Interviewer: What is the starting design, and how does it sit on its target, an archaeal PepSY domain-containing protein?

Target: MPLQVVTPVRVRKLNFEEIKKRVGEHLKNVFGVEEFKITFAKQEEEVWRVNVEFKERDGAIEMPSTAQLSVDIRTGEIKELRKGYSWGF

Starting binder: QVQLQESGGGLVQPGGSLRLSCAASGFLLGDRTMYWVRQAPEKGLEWVSTITFSDGSTYYKDSVKGRFTVSRDNAKNTLYLQMNSLKPEDAAQYYCATLDQDDISKVYRGQGTQVTVSS

Predicted starting complex, target first:
Amino acid sequence: MPLQVVTPVRVRKLNFEEIKKRVGEHLKNVFGVEEFKITFAKQEEEVWRVNVEFKERDGAIEMPSTAQLSVDIRTGEIKELRKGYSWGF
Amino acid sequence: QVQLQESGGGLVQPGGSLRLSCAASGFLLGDRTMYWVRQAPEKGLEWVSTITFSDGSTYYKDSVKGRFTVSRDNAKNTLYLQMNSLKPEDAAQYYCATLDQDDISKVYRGQGTQVTVSS
């Protein structure tokens, strides 16, 4: 049987609205937040790097939290999430 | 390189007002989410206010809502905190701050400016 040569099909890059949707889904799943704001976004070669701000509740106190996500530009997979500096909650 | 310089602190009576300024260099202030934070004696760093990059939305710690207003002047590359109806519990060293975009666990801030409220 001849070897089958498979040419990789390059999946199109997601647009920013699609990236934002994936970020929102992840934040809801991980932190239970319904609303967030993007504070910085940069498209790199294979990922979108996206900084977000959202409100977290610690008991009666609602405080802003910051996170940075790396999102695969083709699949929308969240490759990394890092929480930002804690402001003394 | 990111540099921030706070000014405008001083001694005021309770109920008084101050306007803090934060001069930014090494970046365009309108391109960053900016924070005001403060540190009182024997206390940790406390968040006070945020103004966002994307649309300039403002956020405040509940205890300062209605008394403090954060704003920016992009032409002067300067951030402001208008503080009205000051209380003794507002006395602190105040800093403007921004996060490193590549490592958001890293904070840039200036030397701070002291606000003292005495009766």

Designer: It is a 119-residue nanobody with no reliable placement on the target, so its initial contacts are unknown. All structures and binding outcomes here are predictions from modelled complexes, not measurements. Numbering runs sequentially along each chain, not by an antibody scheme.

Interviewer: Does D55Q+Y59V, in the binder's CDR2 loop, strengthen its predicted hold?

Designer: No, predicted binding weakens. A negative charge and an aromatic ring go together, so neither can be blamed alone.

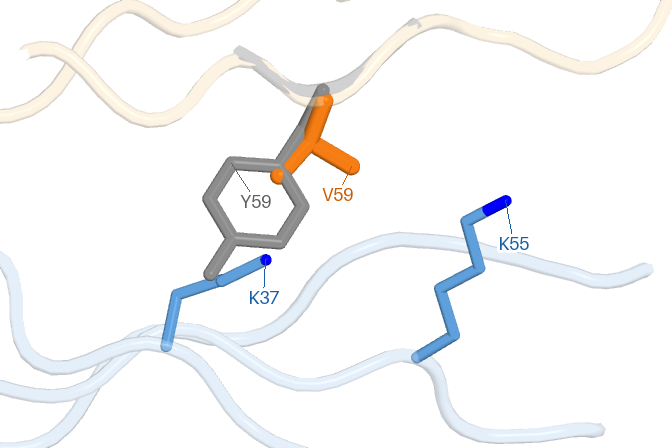
Y59V near target Lys37 and Lys55, with the old binder overlaid on the new pose, the old side chain gray, the new orange and target residues blue. Here and below, any dashes link polar atoms that lie close in one sampled model; the text follows the consensus of the predictions, so the two can differ.

Interviewer: Is modelled binding lost with T50N+D102L, spanning CDR2 and CDR3?

Designer: Yes, it declines in the model. The pair adds an amide and trades an acid for a hydrophobe, but the placement remains too uncertain to say why that hurts.

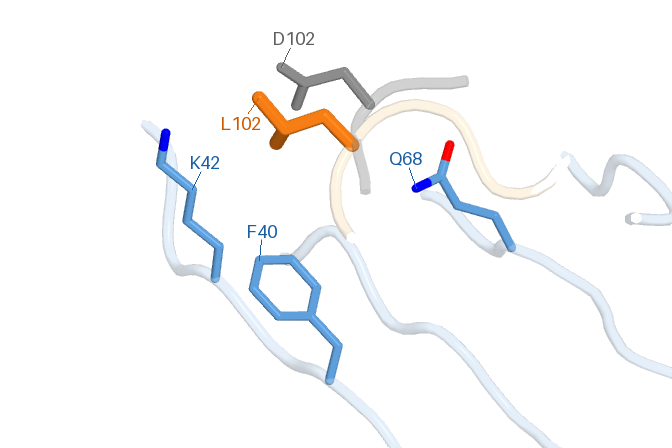
D102L with target Phe40, Lys42 and Gln68.

Interviewer: How does Q101S+S105D, in CDR3, affect the computed favourability of binding?

Designer: It goes down. One polar side chain shortens and another becomes acidic, with no dependable contacts to interpret.

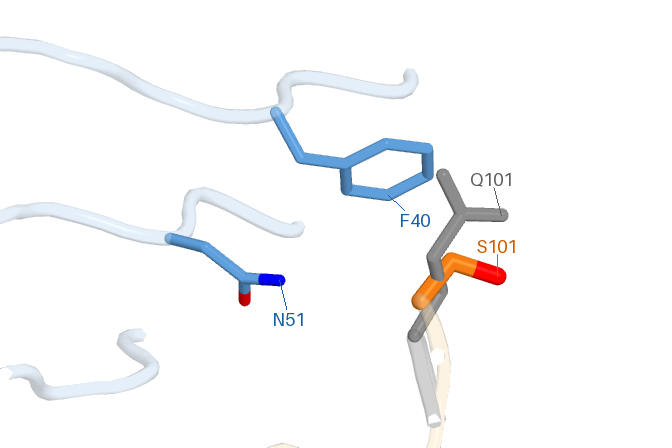
Q101S with target Phe40 and Asn51.

Interviewer: Does D103L, also in CDR3, reduce expected affinity?

Designer: Yes, expected affinity decreases. The pose stays unresolved, though the loop may prefer a small acidic residue here to a greasy one.

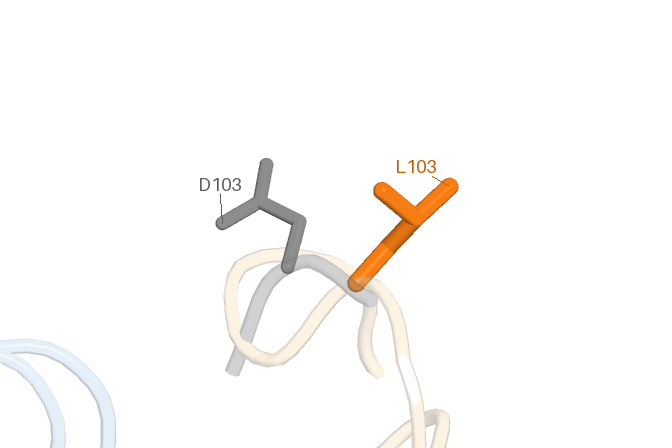
D103L, with the old binder overlaid on the new pose.

Interviewer: Does D103E+S105W strengthen the predicted hold?

Designer: No, it weakens. Glutamate keeps the charge on a longer arm and tryptophan adds bulk, but their effects cannot be separated.

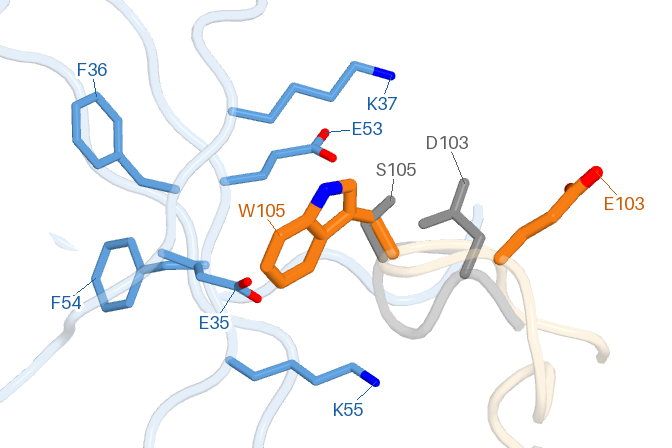
D103E+S105W in overlay, with target residues including Phe36, Lys37, Glu53 and Phe54.

Interviewer: Is modelled binding lost with A97F, at the base of CDR3?

Designer: Yes, it declines. A ring may crowd a spot suited to a methyl group, although no trustworthy pose confirms that.

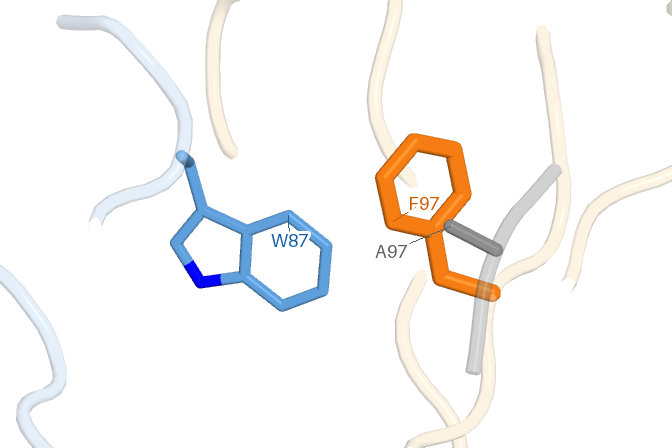
A97F with target Trp87.

Interviewer: What does Y59A+A97I do to computed favourability?

Designer: It goes down. CDR2 loses a ring while CDR3 gains a branched side chain, and the unsettled placement leaves the cause open.

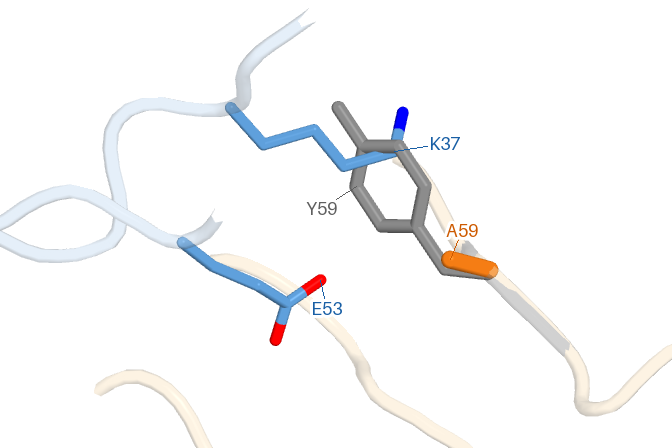
Y59A in overlay, with target Lys37 and Glu53.

Interviewer: Does Q101Y+V107P, in CDR3, reduce predicted affinity?

Designer: No, it seems steady, so the start remains the parent sequence. A pose does emerge: binder Tyr101 lies against target Phe40, its backbone hydrogen bonding to target Gln68, while binder Pro107 meets target Tyr85 and Trp87. These contacts bring no clear predicted gain.

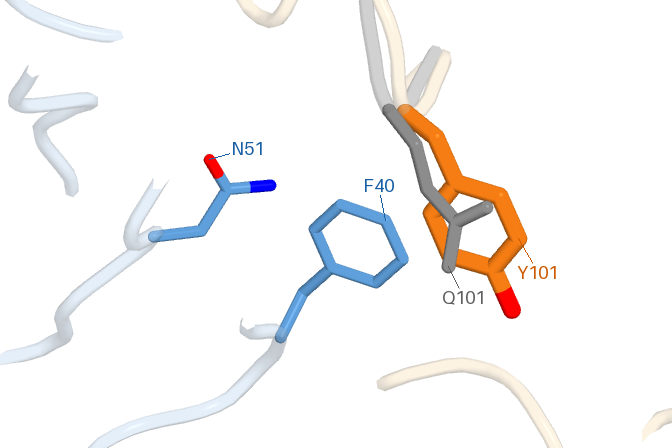
Q101Y with target Phe40 and Asn51.

Interviewer: Is modelled binding lost with S105K?

Designer: Yes, it declines. A long, positive side chain replaces a small hydroxyl-bearing one, without reliable contacts to explain the drop.

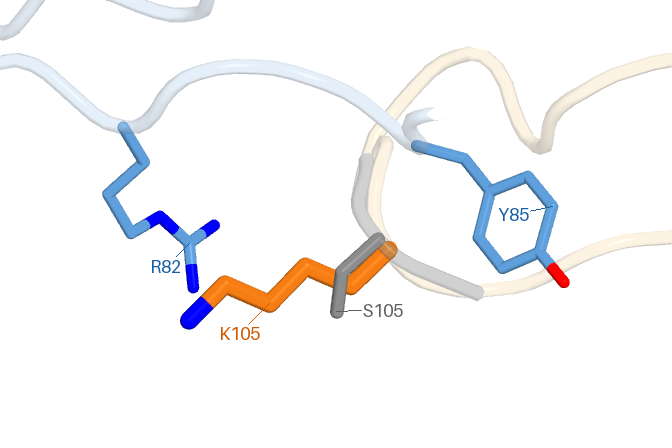
S105K with target Arg82 and Tyr85.

Interviewer: Does S105T strengthen the predicted hold?

Designer: Yes, predicted binding strengthens, and this becomes the parent sequence. The binder now has a defined pose, with its Thr105 just grazing target Arg82, Lys83 and Tyr85. Such light contact explains little. Threonine keeps the hydroxyl and adds a methyl branch, which may steady CDR3.

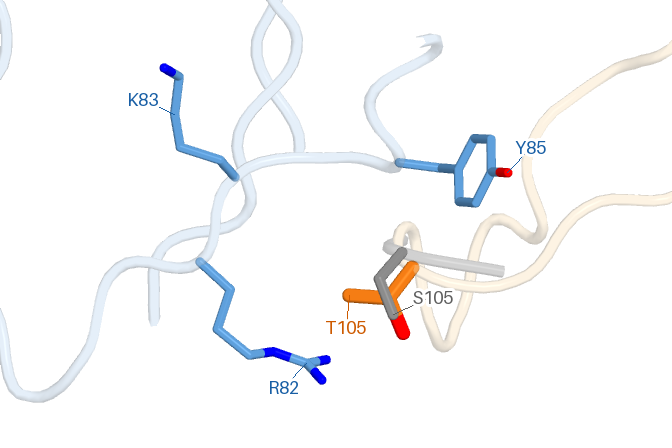
S105T with target Arg82, Lys83 and Tyr85.

Interviewer: Binder Gln101 now rests against target Phe40, and its backbone hydrogen bonds to target Asn51 and Gln68. How does Q101L affect computed favourability?

Designer: It goes down. Leucine keeps those contacts, but binder Thr52 leaves target Pro64 and binder Tyr59 leaves target Met63. The cost may lie in how CDR2 is seated.

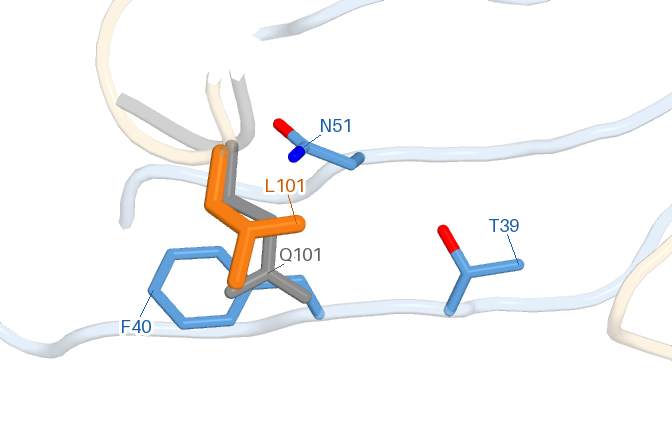
Q101L with target Thr39, Phe40 and Asn51.

Interviewer: Binder Ile104, in CDR3, nestles among target Thr66, Ala67, Gln68, Lys83 and Gly84, and bonds backbone to backbone with target Tyr85. Does I104F reduce expected affinity?

Designer: Yes, expected affinity falls sharply, and the binder loses its defined placement. The site probably fits a compact branched chain better than a broad ring.

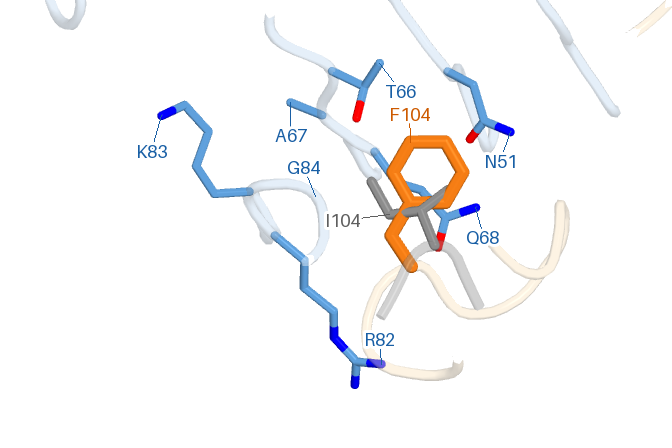
I104F with target residues including Thr66, Ala67, Gln68 and Gly84.

Interviewer: Binder Ser54, in CDR2, touches target Lys37 and hydrogen bonds to target Glu53. Is modelled binding lost with S54L+I104Y, which also replaces that nestled isoleucine?

Designer: Yes, it declines steeply, and the pose becomes uncertain. Another ring at position 104 fits the crowding explanation, although the leucine could contribute.

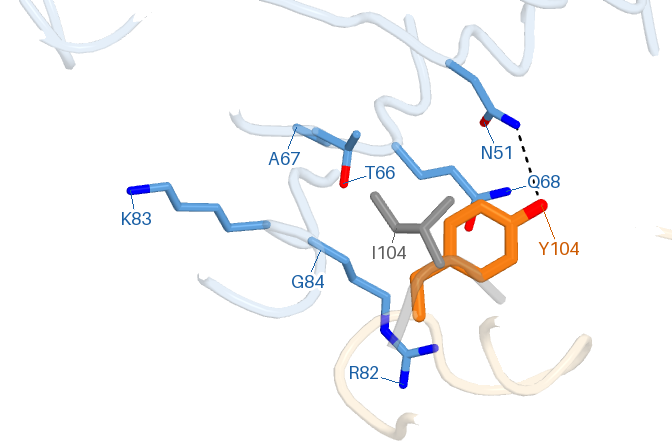
I104Y with target residues including Thr66, Ala67, Gln68 and Gly84.

Interviewer: Binder Asp100, in CDR3, makes no lasting target contact. How does D100N affect computed favourability?

Designer: It is essentially unaffected, and the swap is not kept. Asparagine has no consistent partner either, suggesting the charge matters little here.

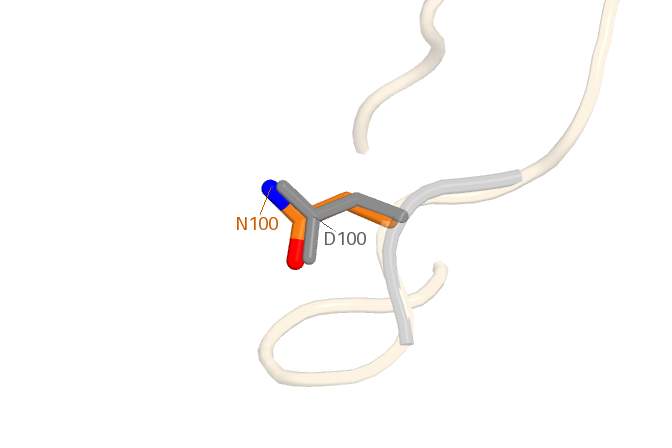
D100N in the binder.

Interviewer: Does S54G+D100N, which also removes the serine beside target Lys37 and Glu53, reduce predicted affinity?

Designer: No, predicted affinity increases greatly, and both swaps join the parent sequence. Neither new residue holds a steady target contact. Elsewhere, binder Thr33, Tyr35 and Trp47 gain contact with target Glu53, Met63 and Glu62, respectively. Binder Thr52 leaves target Glu53 and Pro64, and binder Ile104 leaves target Thr66.

Since D100N alone changes little, glycine is the likely driver, though the two may cooperate. Its small size and backbone freedom may let neighbouring residues settle against the target.

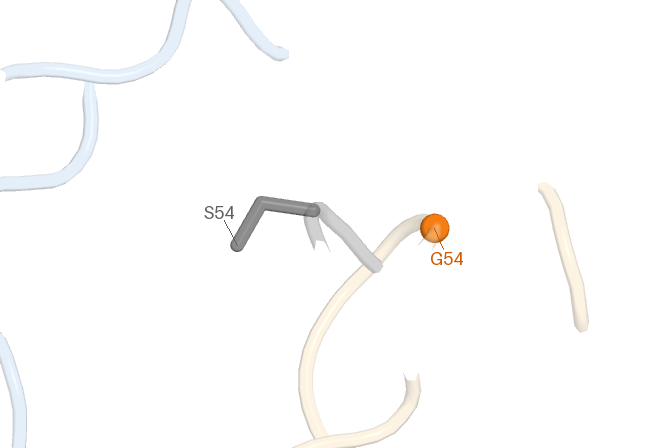
S54G, with the old binder overlaid on the new pose.

Interviewer: In CDR3, binder Leu99 touches target Thr66 and Trp87, and binder Val107 touches target Tyr85 and Trp87. Does L99Q+V107H strengthen the predicted hold?

Designer: No, it stays roughly where it is, and the parent sequence stands. Binder Gln99 adds a hydrogen bond to target Thr66 but gives up Trp87, while binder His107 keeps both aromatic neighbours. The polar gain may offset the lost hydrophobic contact.

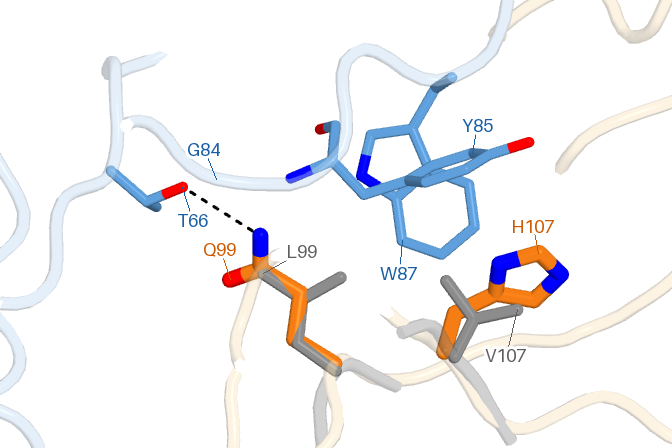
L99Q+V107H with target Thr66, Gly84, Tyr85 and Trp87.

Interviewer: Binder Gln101 still meets target Phe40, Asn51 and Gln68. Is modelled binding lost with Q101I?

Designer: Yes, it declines heavily, although the local contacts survive. Binder Tyr59 moves from target Met63 to Glu62, which loses contact with binder Trp47. Binder Ile104 regains target Thr66, and binder Asp62 escapes the like charge of target Glu62, but these do not compensate. As in the leucine trial, an aliphatic residue here seems to disturb distant packing.

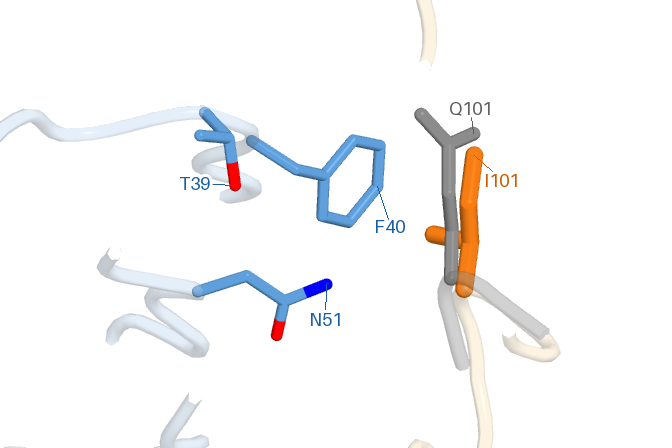
Q101I with target Thr39, Phe40 and Asn51.

Interviewer: Binder Tyr59 lies against target Met63 and Pro64. How does Y59V alone affect computed favourability?

Designer: It goes far down, and the pose shifts. Binder Val59 meets target Lys37, binder Thr33 trades target Glu53 for Thr39, and binder Tyr35 leaves target Met63. Binder Leu45 gains a backbone hydrogen bond with target Gly88. Valine probably lacks the reach and flat surface that hold the binder over the methionine and proline.

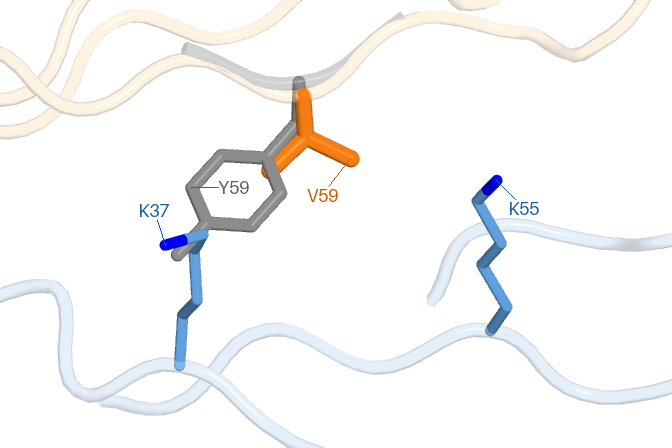
Y59V in overlay, with target Lys37 and Lys55.

Interviewer: Which design comes out best overall?

Designer: The one carrying S54G+D100N+S105T. It is predicted to bind far better than the start, with moderate confidence in its interface.

Its sequence: QVQLQESGGGLVQPGGSLRLSCAASGFLLGDRTMYWVRQAPEKGLEWVSTITFGDGSTYYKDSVKGRFTVSRDNAKNTLYLQMNSLKPEDAAQYYCATLNQDDITKVYRGQGTQVTVSS

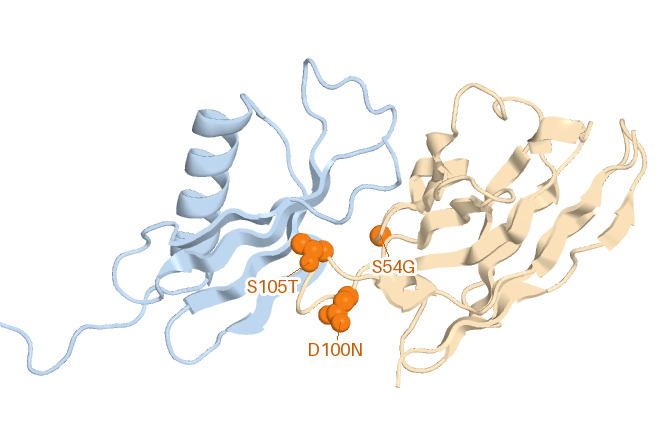
The whole final complex, with the target pale blue, the binder pale orange and the side chains changed by S54G+D100N+S105T as orange spheres.

Interviewer: What does this target want from a binder?

Designer: The predictions favour hydrophobic cover for target Trp87, supplied by binder Tyr35, Val37, Trp47, Ala97, Leu99 and Val107. They also favour aromatics around target Met63, namely binder Tyr35, Trp47 and Tyr59.

In CDR3, they favour compact Ile104 pairing its backbone with target Tyr85, glutamine at 101 against target Phe40, and Asp103 and Thr105 offering target Arg82 a salt bridge and a hydrogen bond. In CDR2, they favour glycine at 54, between Phe53, which rests on target Lys37 and Thr39, and Asp55, which forms a salt bridge with that lysine. In CDR1, Thr33 hydrogen bonds to target Glu53.

On the binder, the predictions argue against rings at 97 or 104, leucine or isoleucine at 101, leucine at 103, lysine at 105 and shrinking Tyr59.